The target was the PH domain-containing protein from Nitratifractor.

Target sequence: MIRRLKDKTLSRGLALALNSRIEKYGRILDLQLDSRNKRLELELLLNGETDPLQVQIENYEVREEAGHWYLLAKELKSSREWIDTLAREYLSQRPLEIPERYARMLKMVI

Starting binder sequence: NNFSPELRRYARKLIEALENGDPDEVEGEVSEWIRERGGEEKEKKFNAIIEIVKEAYRVGDFSPEELLEEVVKEFQ

The two are predicted to dock like this:
């Protein structure tokens, strides 16, 4: 039960935080975290598009570098195959930075 | 369950402190009470739960009653 509260809380918190980071590119319409399976599912509306992109991230990891915290997308798939390759290359060089409080919650063994 | 009657009272006090924006003193009080009754392992569990509850309250999707019940449930 507490894991369900954590996952719902993180889903809302991460969506808000990441939206501020990616506003040049798009907006997250929905984000669902499954911390037990280290999975993220999100619906992303890219700027200039009318159809949302469905994105699935598997086996995410949290990494700290020089006082900054990052979410690493180890396996990424989307509803558009060409975006998968581009996103994986982009994120390998620029991992998504997240607030420390959410990094801590993602690392909780609960 | 050696927590149940007092636990609900403490959890209510904690949720009220969150609503007033000053949970630290009550959080410490509840943590110590849990340690005395259930030991250090239970206290560690409480600390993790309260971090989750604080953020749940901050994002605003949960009523005080929902948060109270989640805290109580984890220690029954």
């Amino acid at each position: 039960m507490i894991r369900r509260l954590k996952d719902k809380t993180l889903s809302r918190g991460l969506a808000l935080a990441l939206n501020s980071r990616i506003e040049k590119y798009g907006r997250i319409l929905d984000l669902q975290l499954d911390s037990r399976n280290k999975r993220l599912e999100l619906e992303l509306l890219l700027n200039g598009e009318t159809d949302p992109l469905q994105v699935q991230i598997e086996n995410y990891e949290v990494r700290e570098e020089a006082g900054h915290w990052y979410l690493l997308a180890k396996e990424l798939k989307s509803s558009r195959e060409w975006i998968d390759t581009l996103a994986r290359e982009y994120l390998s060089q620029r991992p998504l930075e997240i607030p420390e409080r959410y990094a801590r919650m993602l690392k909780m063994v609960i | 369950n050696n927590f149940s009657p007092e636990l609900r009272r403490y959890a209510r006090k904690l949720i009220e402190a969150l609503e007033n924006g000053d949970p630290d003193e009550v959080e410490g009080e509840v943590s110590e009470w849990i340690r005395e009754r259930g030991g250090e392992e239970k206290e560690k569990k409480f600390n993790a739960i309260i971090e989750i509850v604080k953020e749940a309250y901050r994002v605003g999707d949960f009523s005080p009653e929902e948060l109270l019940e989640e805290v109580v449930k984890e220690f029954q």

All structures and effects reported here came from computational prediction rather than measurement.

In silico, changing binder alanine 48 to phenylalanine, alanine 56 to leucine and lysine 73 to tryptophan greatly lowered affinity. In the starting design, the first parent, helix 3 residue Ala48 touched target Ile110 and Ala56 touched target Leu5 and Thr9, while Lys73 had no steady contact. No reliable complex emerged. Enlarging two small interface residues may have caused crowding.

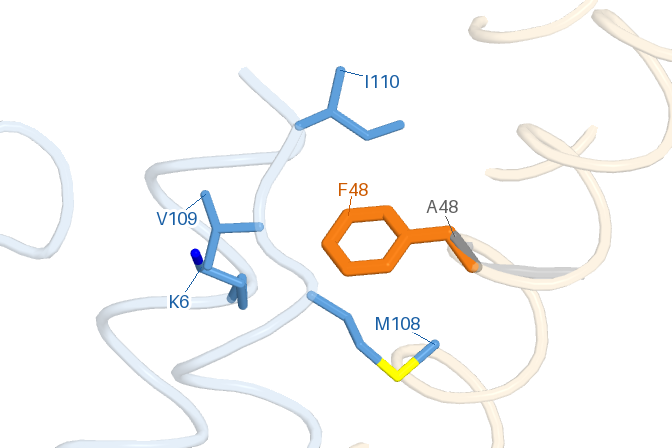
Alanine 48 to phenylalanine near target Lys6, Met108, Val109 and Ile110, with the old side chain gray, the new one orange and target residues blue. Throughout, dashed lines are the polar contacts of just the one model drawn; the text goes by what most predictions agree on, which may be fewer bonds.

Changing proline 5 to glutamate in the binder left predicted binding essentially as it was. Neither residue at this helix 1 position made steady contact with the target, and the parent was kept.

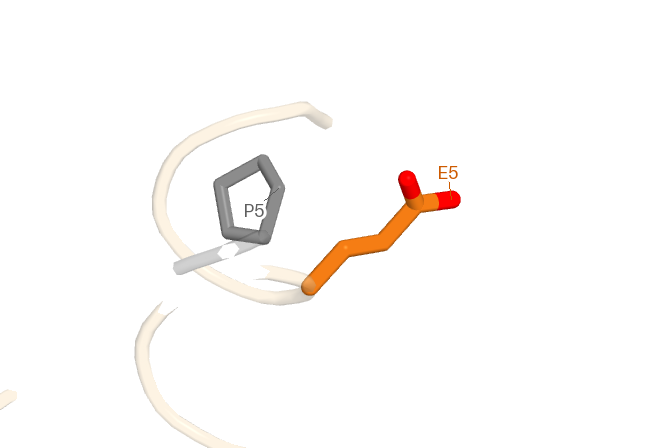
Proline 5 to glutamate, with no target residue near enough to draw.

With isoleucine 49 changed to proline, glutamate 51 to alanine and leucine 67 to tyrosine, computed affinity fell steeply. The original residues had rested against target Ile2, Met108 and Leu5, respectively, and the variant could not be placed with confidence. Proline may have disrupted helix 3, although this step did not separate the changes.

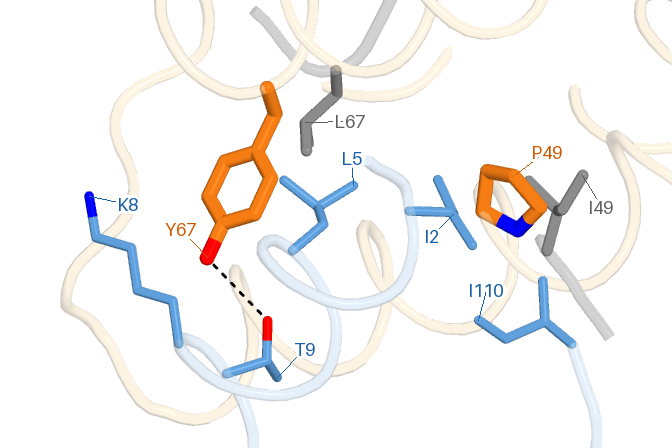
Leucine 67 to tyrosine and isoleucine 49 to proline near target Ile2, Leu5 and Ile110.

When alanine 48 was changed to tyrosine, the modelled interaction was disfavoured. Tyr48 kept the contact with target Ile110, reached Met108 and hydrogen-bonded to Lys6. However, binder Glu51 and Ile52 both lost Met108, suggesting that the ring made its contacts at its neighbours' expense.

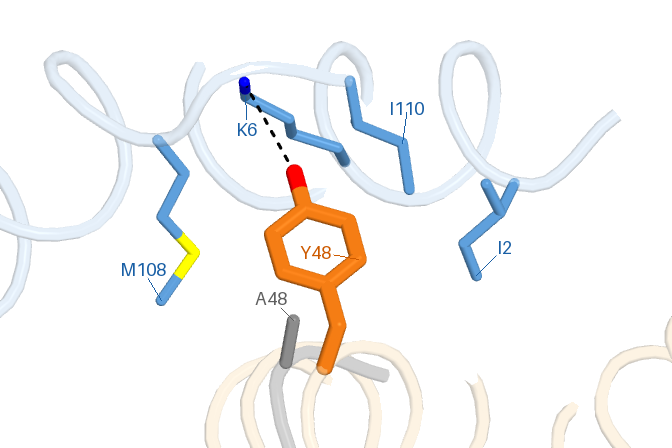
Alanine 48 to tyrosine near target Ile2, Lys6, Met108 and Ile110.

In silico, changing alanine 48 to glutamine, phenylalanine 62 to histidine and glutamate 69 to methionine raised affinity, and this variant became the parent. Gln48 touched target Met108 as well as Ile110. In the loop, His62 retained target Leu5 but not Lys8, and position 69 still had no steady contact. Binder Glu74 lost its hydrogen bond to the backbone of target Ile2. Flexible glutamine may have fitted where a ring did not, but its contribution was not isolated.

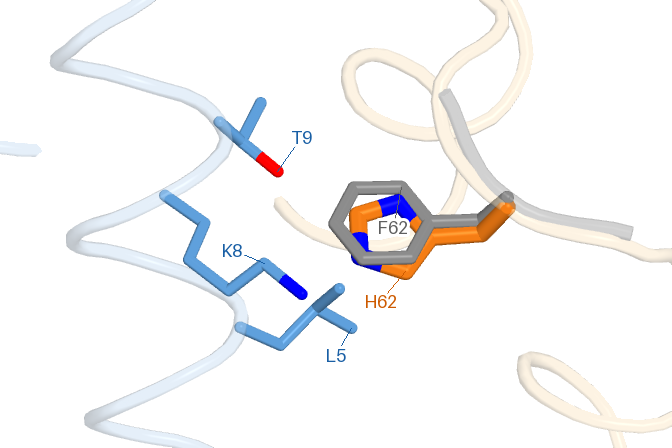
Phenylalanine 62 to histidine near target Leu5, Lys8 and Thr9.

Changing glutamate 55 to aspartate in the binder severely weakened predicted binding. From helix 3, Glu55 had formed a salt bridge with target Arg101, hydrogen-bonded to Tyr102 and lain against Thr9, Tyr102 and Met105. The variant gave no dependable binding arrangement. Aspartate carries the same charge but is one methylene shorter, so reach probably mattered.

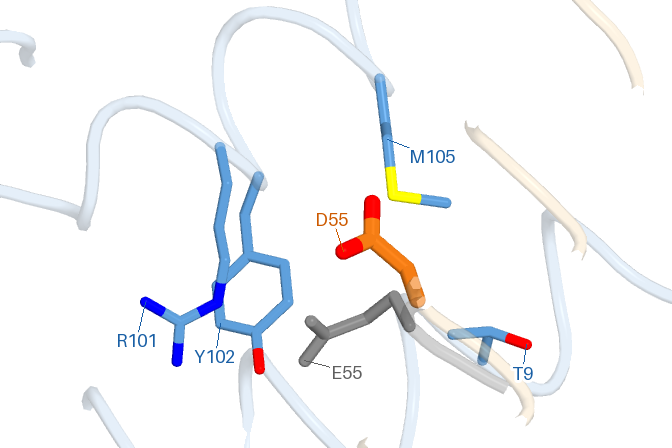
Glutamate 55 to aspartate near target Thr9, Arg101, Tyr102 and Met105.

With isoleucine 52 changed to methionine, predicted affinity dropped sharply. Ile52 had sat in helix 3 among target Ile2, Leu5, Lys6, Met105 and Met108, and methionine lost Leu5 and Met105. Both side chains are hydrophobic, so the site appeared to need the compact, branched shape of isoleucine.

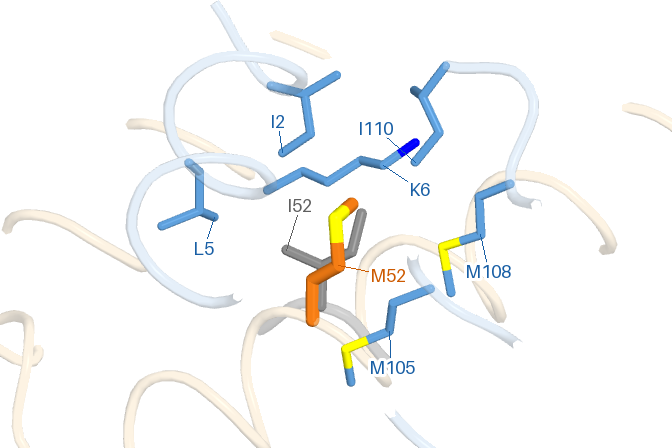
Isoleucine 52 to methionine near target Ile2, Leu5, Lys6, Met105 and Met108.

When histidine 62 was returned to phenylalanine, the computed interaction was largely unaffected. Phe62 touched target Leu5 and regained Lys8, but the parent kept histidine. Either ring seemed acceptable, which implied that the earlier gain came from Gln48, Met69 or both.

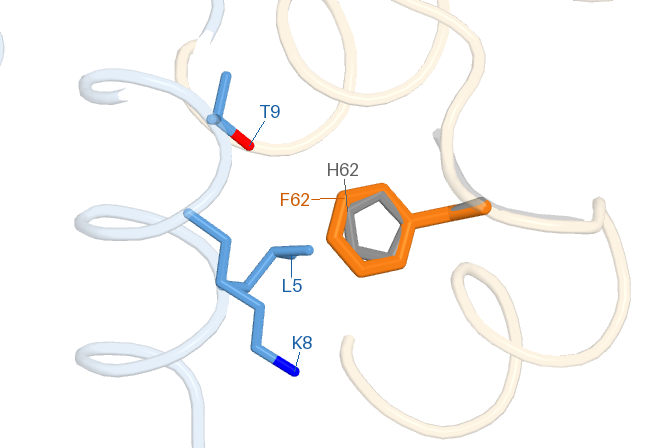
Histidine 62 to phenylalanine near target Leu5, Lys8 and Thr9.

In silico, changing isoleucine 52 to histidine greatly reduced affinity. No trustworthy complex was obtained. A flat, polar ring was probably a poor match for the mostly nonpolar patch between target Ile2, Leu5, Met105 and Met108 that isoleucine had filled.

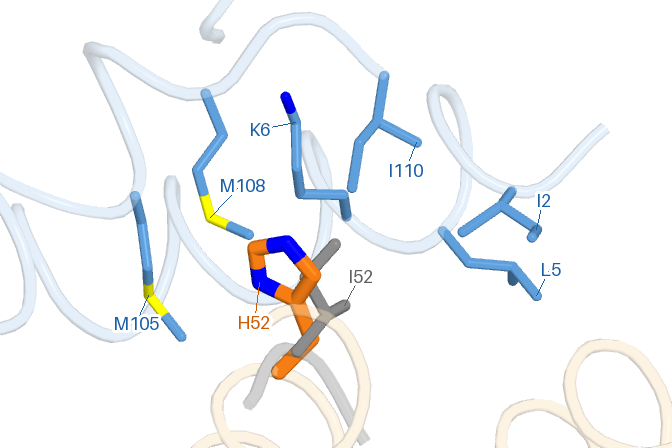
Isoleucine 52 to histidine near target Ile2, Leu5, Lys6, Met105 and Met108.

Changing glutamine 48 to phenylalanine in the binder strongly weakened modelled binding. Phe48 held target Met108 but lost Ile110, and binder Glu51 lost a salt bridge to target Arg104. As with tyrosine, a bulky ring here seemed to disturb contacts one helical turn away.

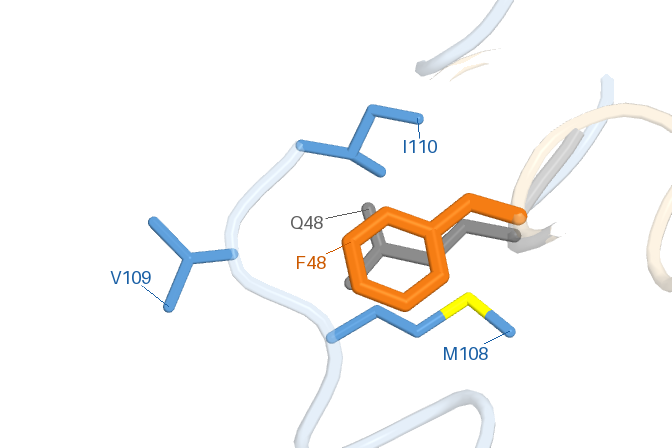
Glutamine 48 to phenylalanine near target Met108, Val109 and Ile110.

With valine 59 changed to leucine, predicted affinity rose, and the change was carried forward. Val59, in helix 3, had touched only target Arg12, whereas Leu59 also reached Thr9, which binder Ala56 ceased to touch. Binder Glu74 recovered its hydrogen bond to the target Ile2 backbone. The longer side chain plausibly covered Thr9 and the aliphatic stem of Arg12 more fully.

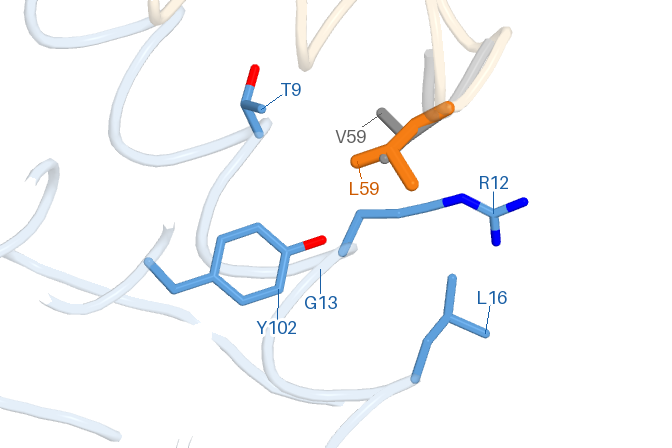
Valine 59 to leucine near target Thr9, Arg12, Leu16 and Tyr102.

When glutamate 51 was changed to serine, aspartate 61 to histidine and leucine 67 to phenylalanine, the modelled interaction was disfavoured. Ser51 only grazed target Met105 and Met108, and the salt bridge to Arg104 was gone. His61 touched target Lys8 and Arg12 but lacked the aspartate's salt bridge to Arg12. Binder positions 62, 67 and 70 all lost target Leu5, Leu59 lost Thr9, and Glu70 shifted to target Met1 and Ile2. The lost charge pairs and the looser packing could each have contributed.

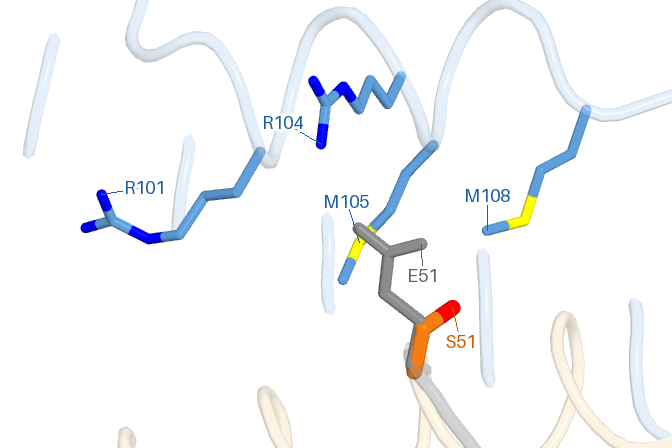
Glutamate 51 to serine near target Arg101, Arg104, Met105 and Met108.

In silico, changing binder arginine 12 to glutamate lowered affinity. Neither side chain at this helix 1 position steadily touched the target. Binder Asp61 stopped packing against the target's own Arg12, but the contacts did not explain how the charge reversal acted.

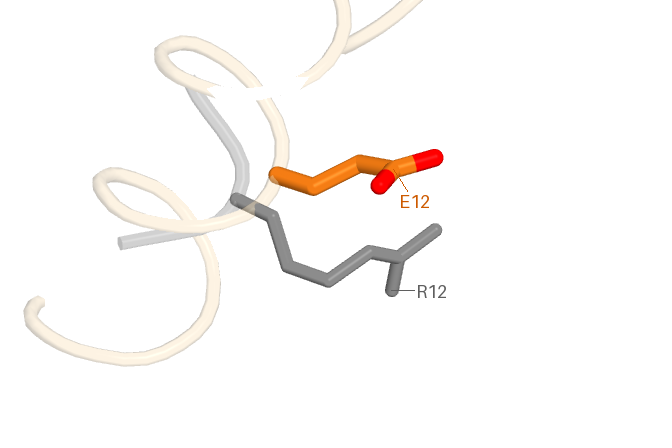
Binder arginine 12 to glutamate, with no target residue near enough to draw.

Changing isoleucine 52 to methionine, alanine 56 to glutamine and aspartate 61 to glutamate in the binder greatly weakened predicted binding. Met52 lost target Ile2 and Met108, Gln56 traded target Leu5 for a hydrogen bond to Thr9, and Glu61 preserved the salt bridge to Arg12. Binder Gln48 and Glu51 lost their hold on target Ile110, Arg104 and Met108, while binder Lys45 and Lys73 picked up target Ile2 and Met1, respectively. Met52 had been damaging alone and may have been enough to cause the decline.

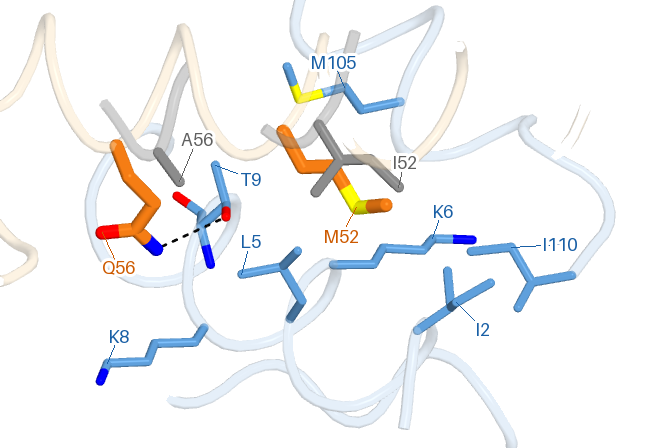
Isoleucine 52 to methionine and alanine 56 to glutamine near target Ile2, Leu5, Lys6 and Thr9.

With glutamine 48 changed to asparagine, alanine 56 to leucine and arginine 58 to glutamate, computed affinity fell steeply. Binder Arg58 had hydrogen-bonded to target Tyr102 while lying near the like charge of Arg101. Glutamate could in principle have relieved that repulsion, but no credible complex formed to show it. Asn48 may have been too short to span target Met108 and Ile110, or Leu56 too large beside Leu5. Every enlargement of Ala56 had accompanied a large predicted loss, though never as a lone change.

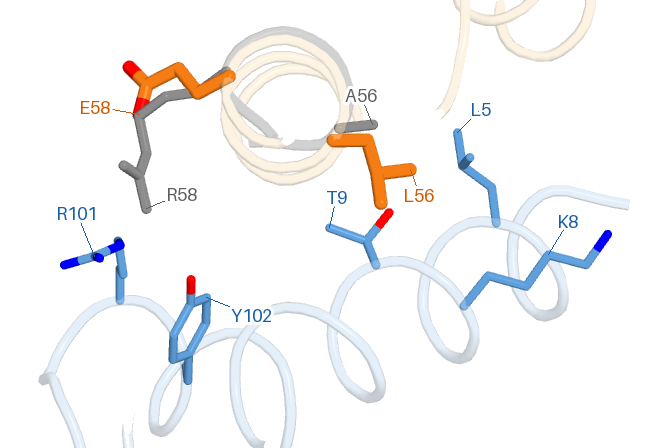
Alanine 56 to leucine and arginine 58 to glutamate, laid onto the parent's pose near target Leu5, Thr9, Arg101 and Tyr102.

When glutamate 70 was changed to alanine, the predicted interaction was about the same, and the parent was retained. Glu70, in helix 4, had lain against target Leu5, whereas alanine only brushed Ile2 and Leu5. The backbone of binder Leu59 gained a hydrogen bond to target Arg12, and binder Lys73 reached target Met1. The glutamate's contact appeared dispensable or readily offset.

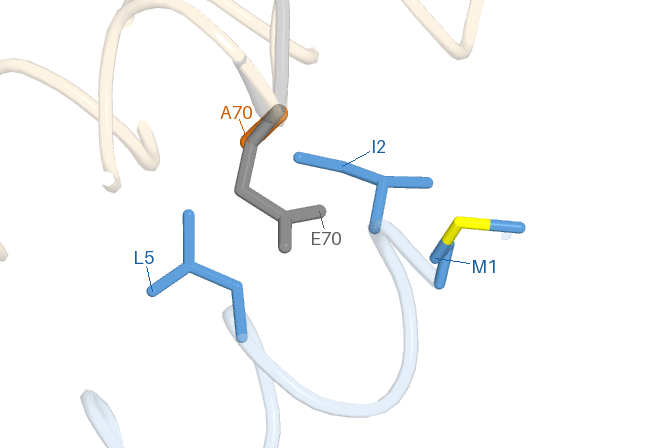
Glutamate 70 to alanine near target Met1, Ile2 and Leu5.

In silico, changing isoleucine 49 to valine raised affinity, giving a new parent. Both residues touched target Ile2, so the contacts did not account for the gain. The smaller branched side chain may have let helix 3 settle more comfortably against the target.

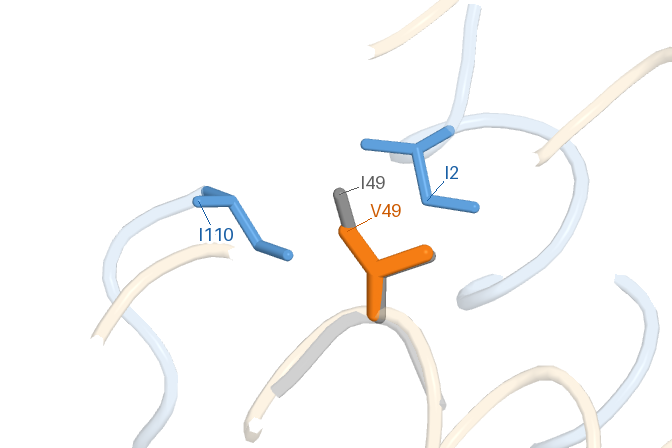
Isoleucine 49 to valine near target Ile2 and Ile110.

Changing asparagine 1 to serine in the binder left modelled binding virtually unaltered. This terminal position had no steady target contact in either form, and the change was not kept.

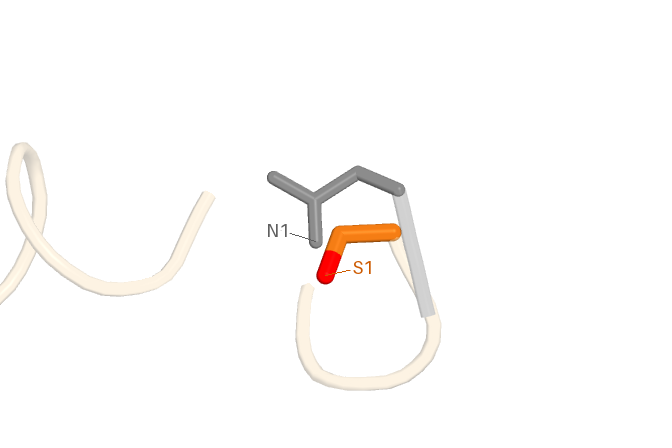
Asparagine 1 to serine, with no target residue near enough to draw.

The best design carried Gln48, Val49, Leu59, His62 and Met69. It was predicted to bind far better than the starting design, with a confidently modelled interface.

Final binder sequence: NNFSPELRRYARKLIEALENGDPDEVEGEVSEWIRERGGEEKEKKFNQVIEIVKEAYRLGDHSPEELLMEVVKEFQ

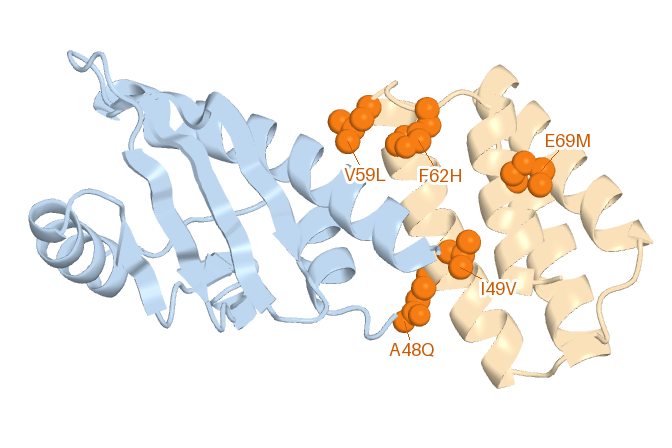
The final complex, with the target pale blue, the binder pale orange and side chains that differ from the start as orange spheres.

Overall, the predictions favoured a binder whose helix 3 combined closely fitted aliphatic residues with acids facing the target's arginines. The clearest requirements were isoleucine at binder position 52, among target Ile2, Leu5, Lys6, Met105 and Met108, and a full-length glutamate at 55, reaching target Arg101 and Tyr102. Valine was preferred at 49 against target Ile2, and leucine at 59 against Thr9 and Arg12. Glutamine at 48 beside target Met108, alanine at 56 beside Leu5, and the acids at 51 and 61 paired with Arg104 and Arg12 had less direct support. Binder Leu67 and either ring at 62 covered target Leu5, and Glu74 bonded to the Ile2 backbone, while positions 1, 5 and 70 tolerated the changes tried. The predictions argued against aromatic rings at 48, methionine or histidine at 52, aspartate at 55 and glutamate at binder position 12, and more tentatively against proline at 49 or added bulk at 56.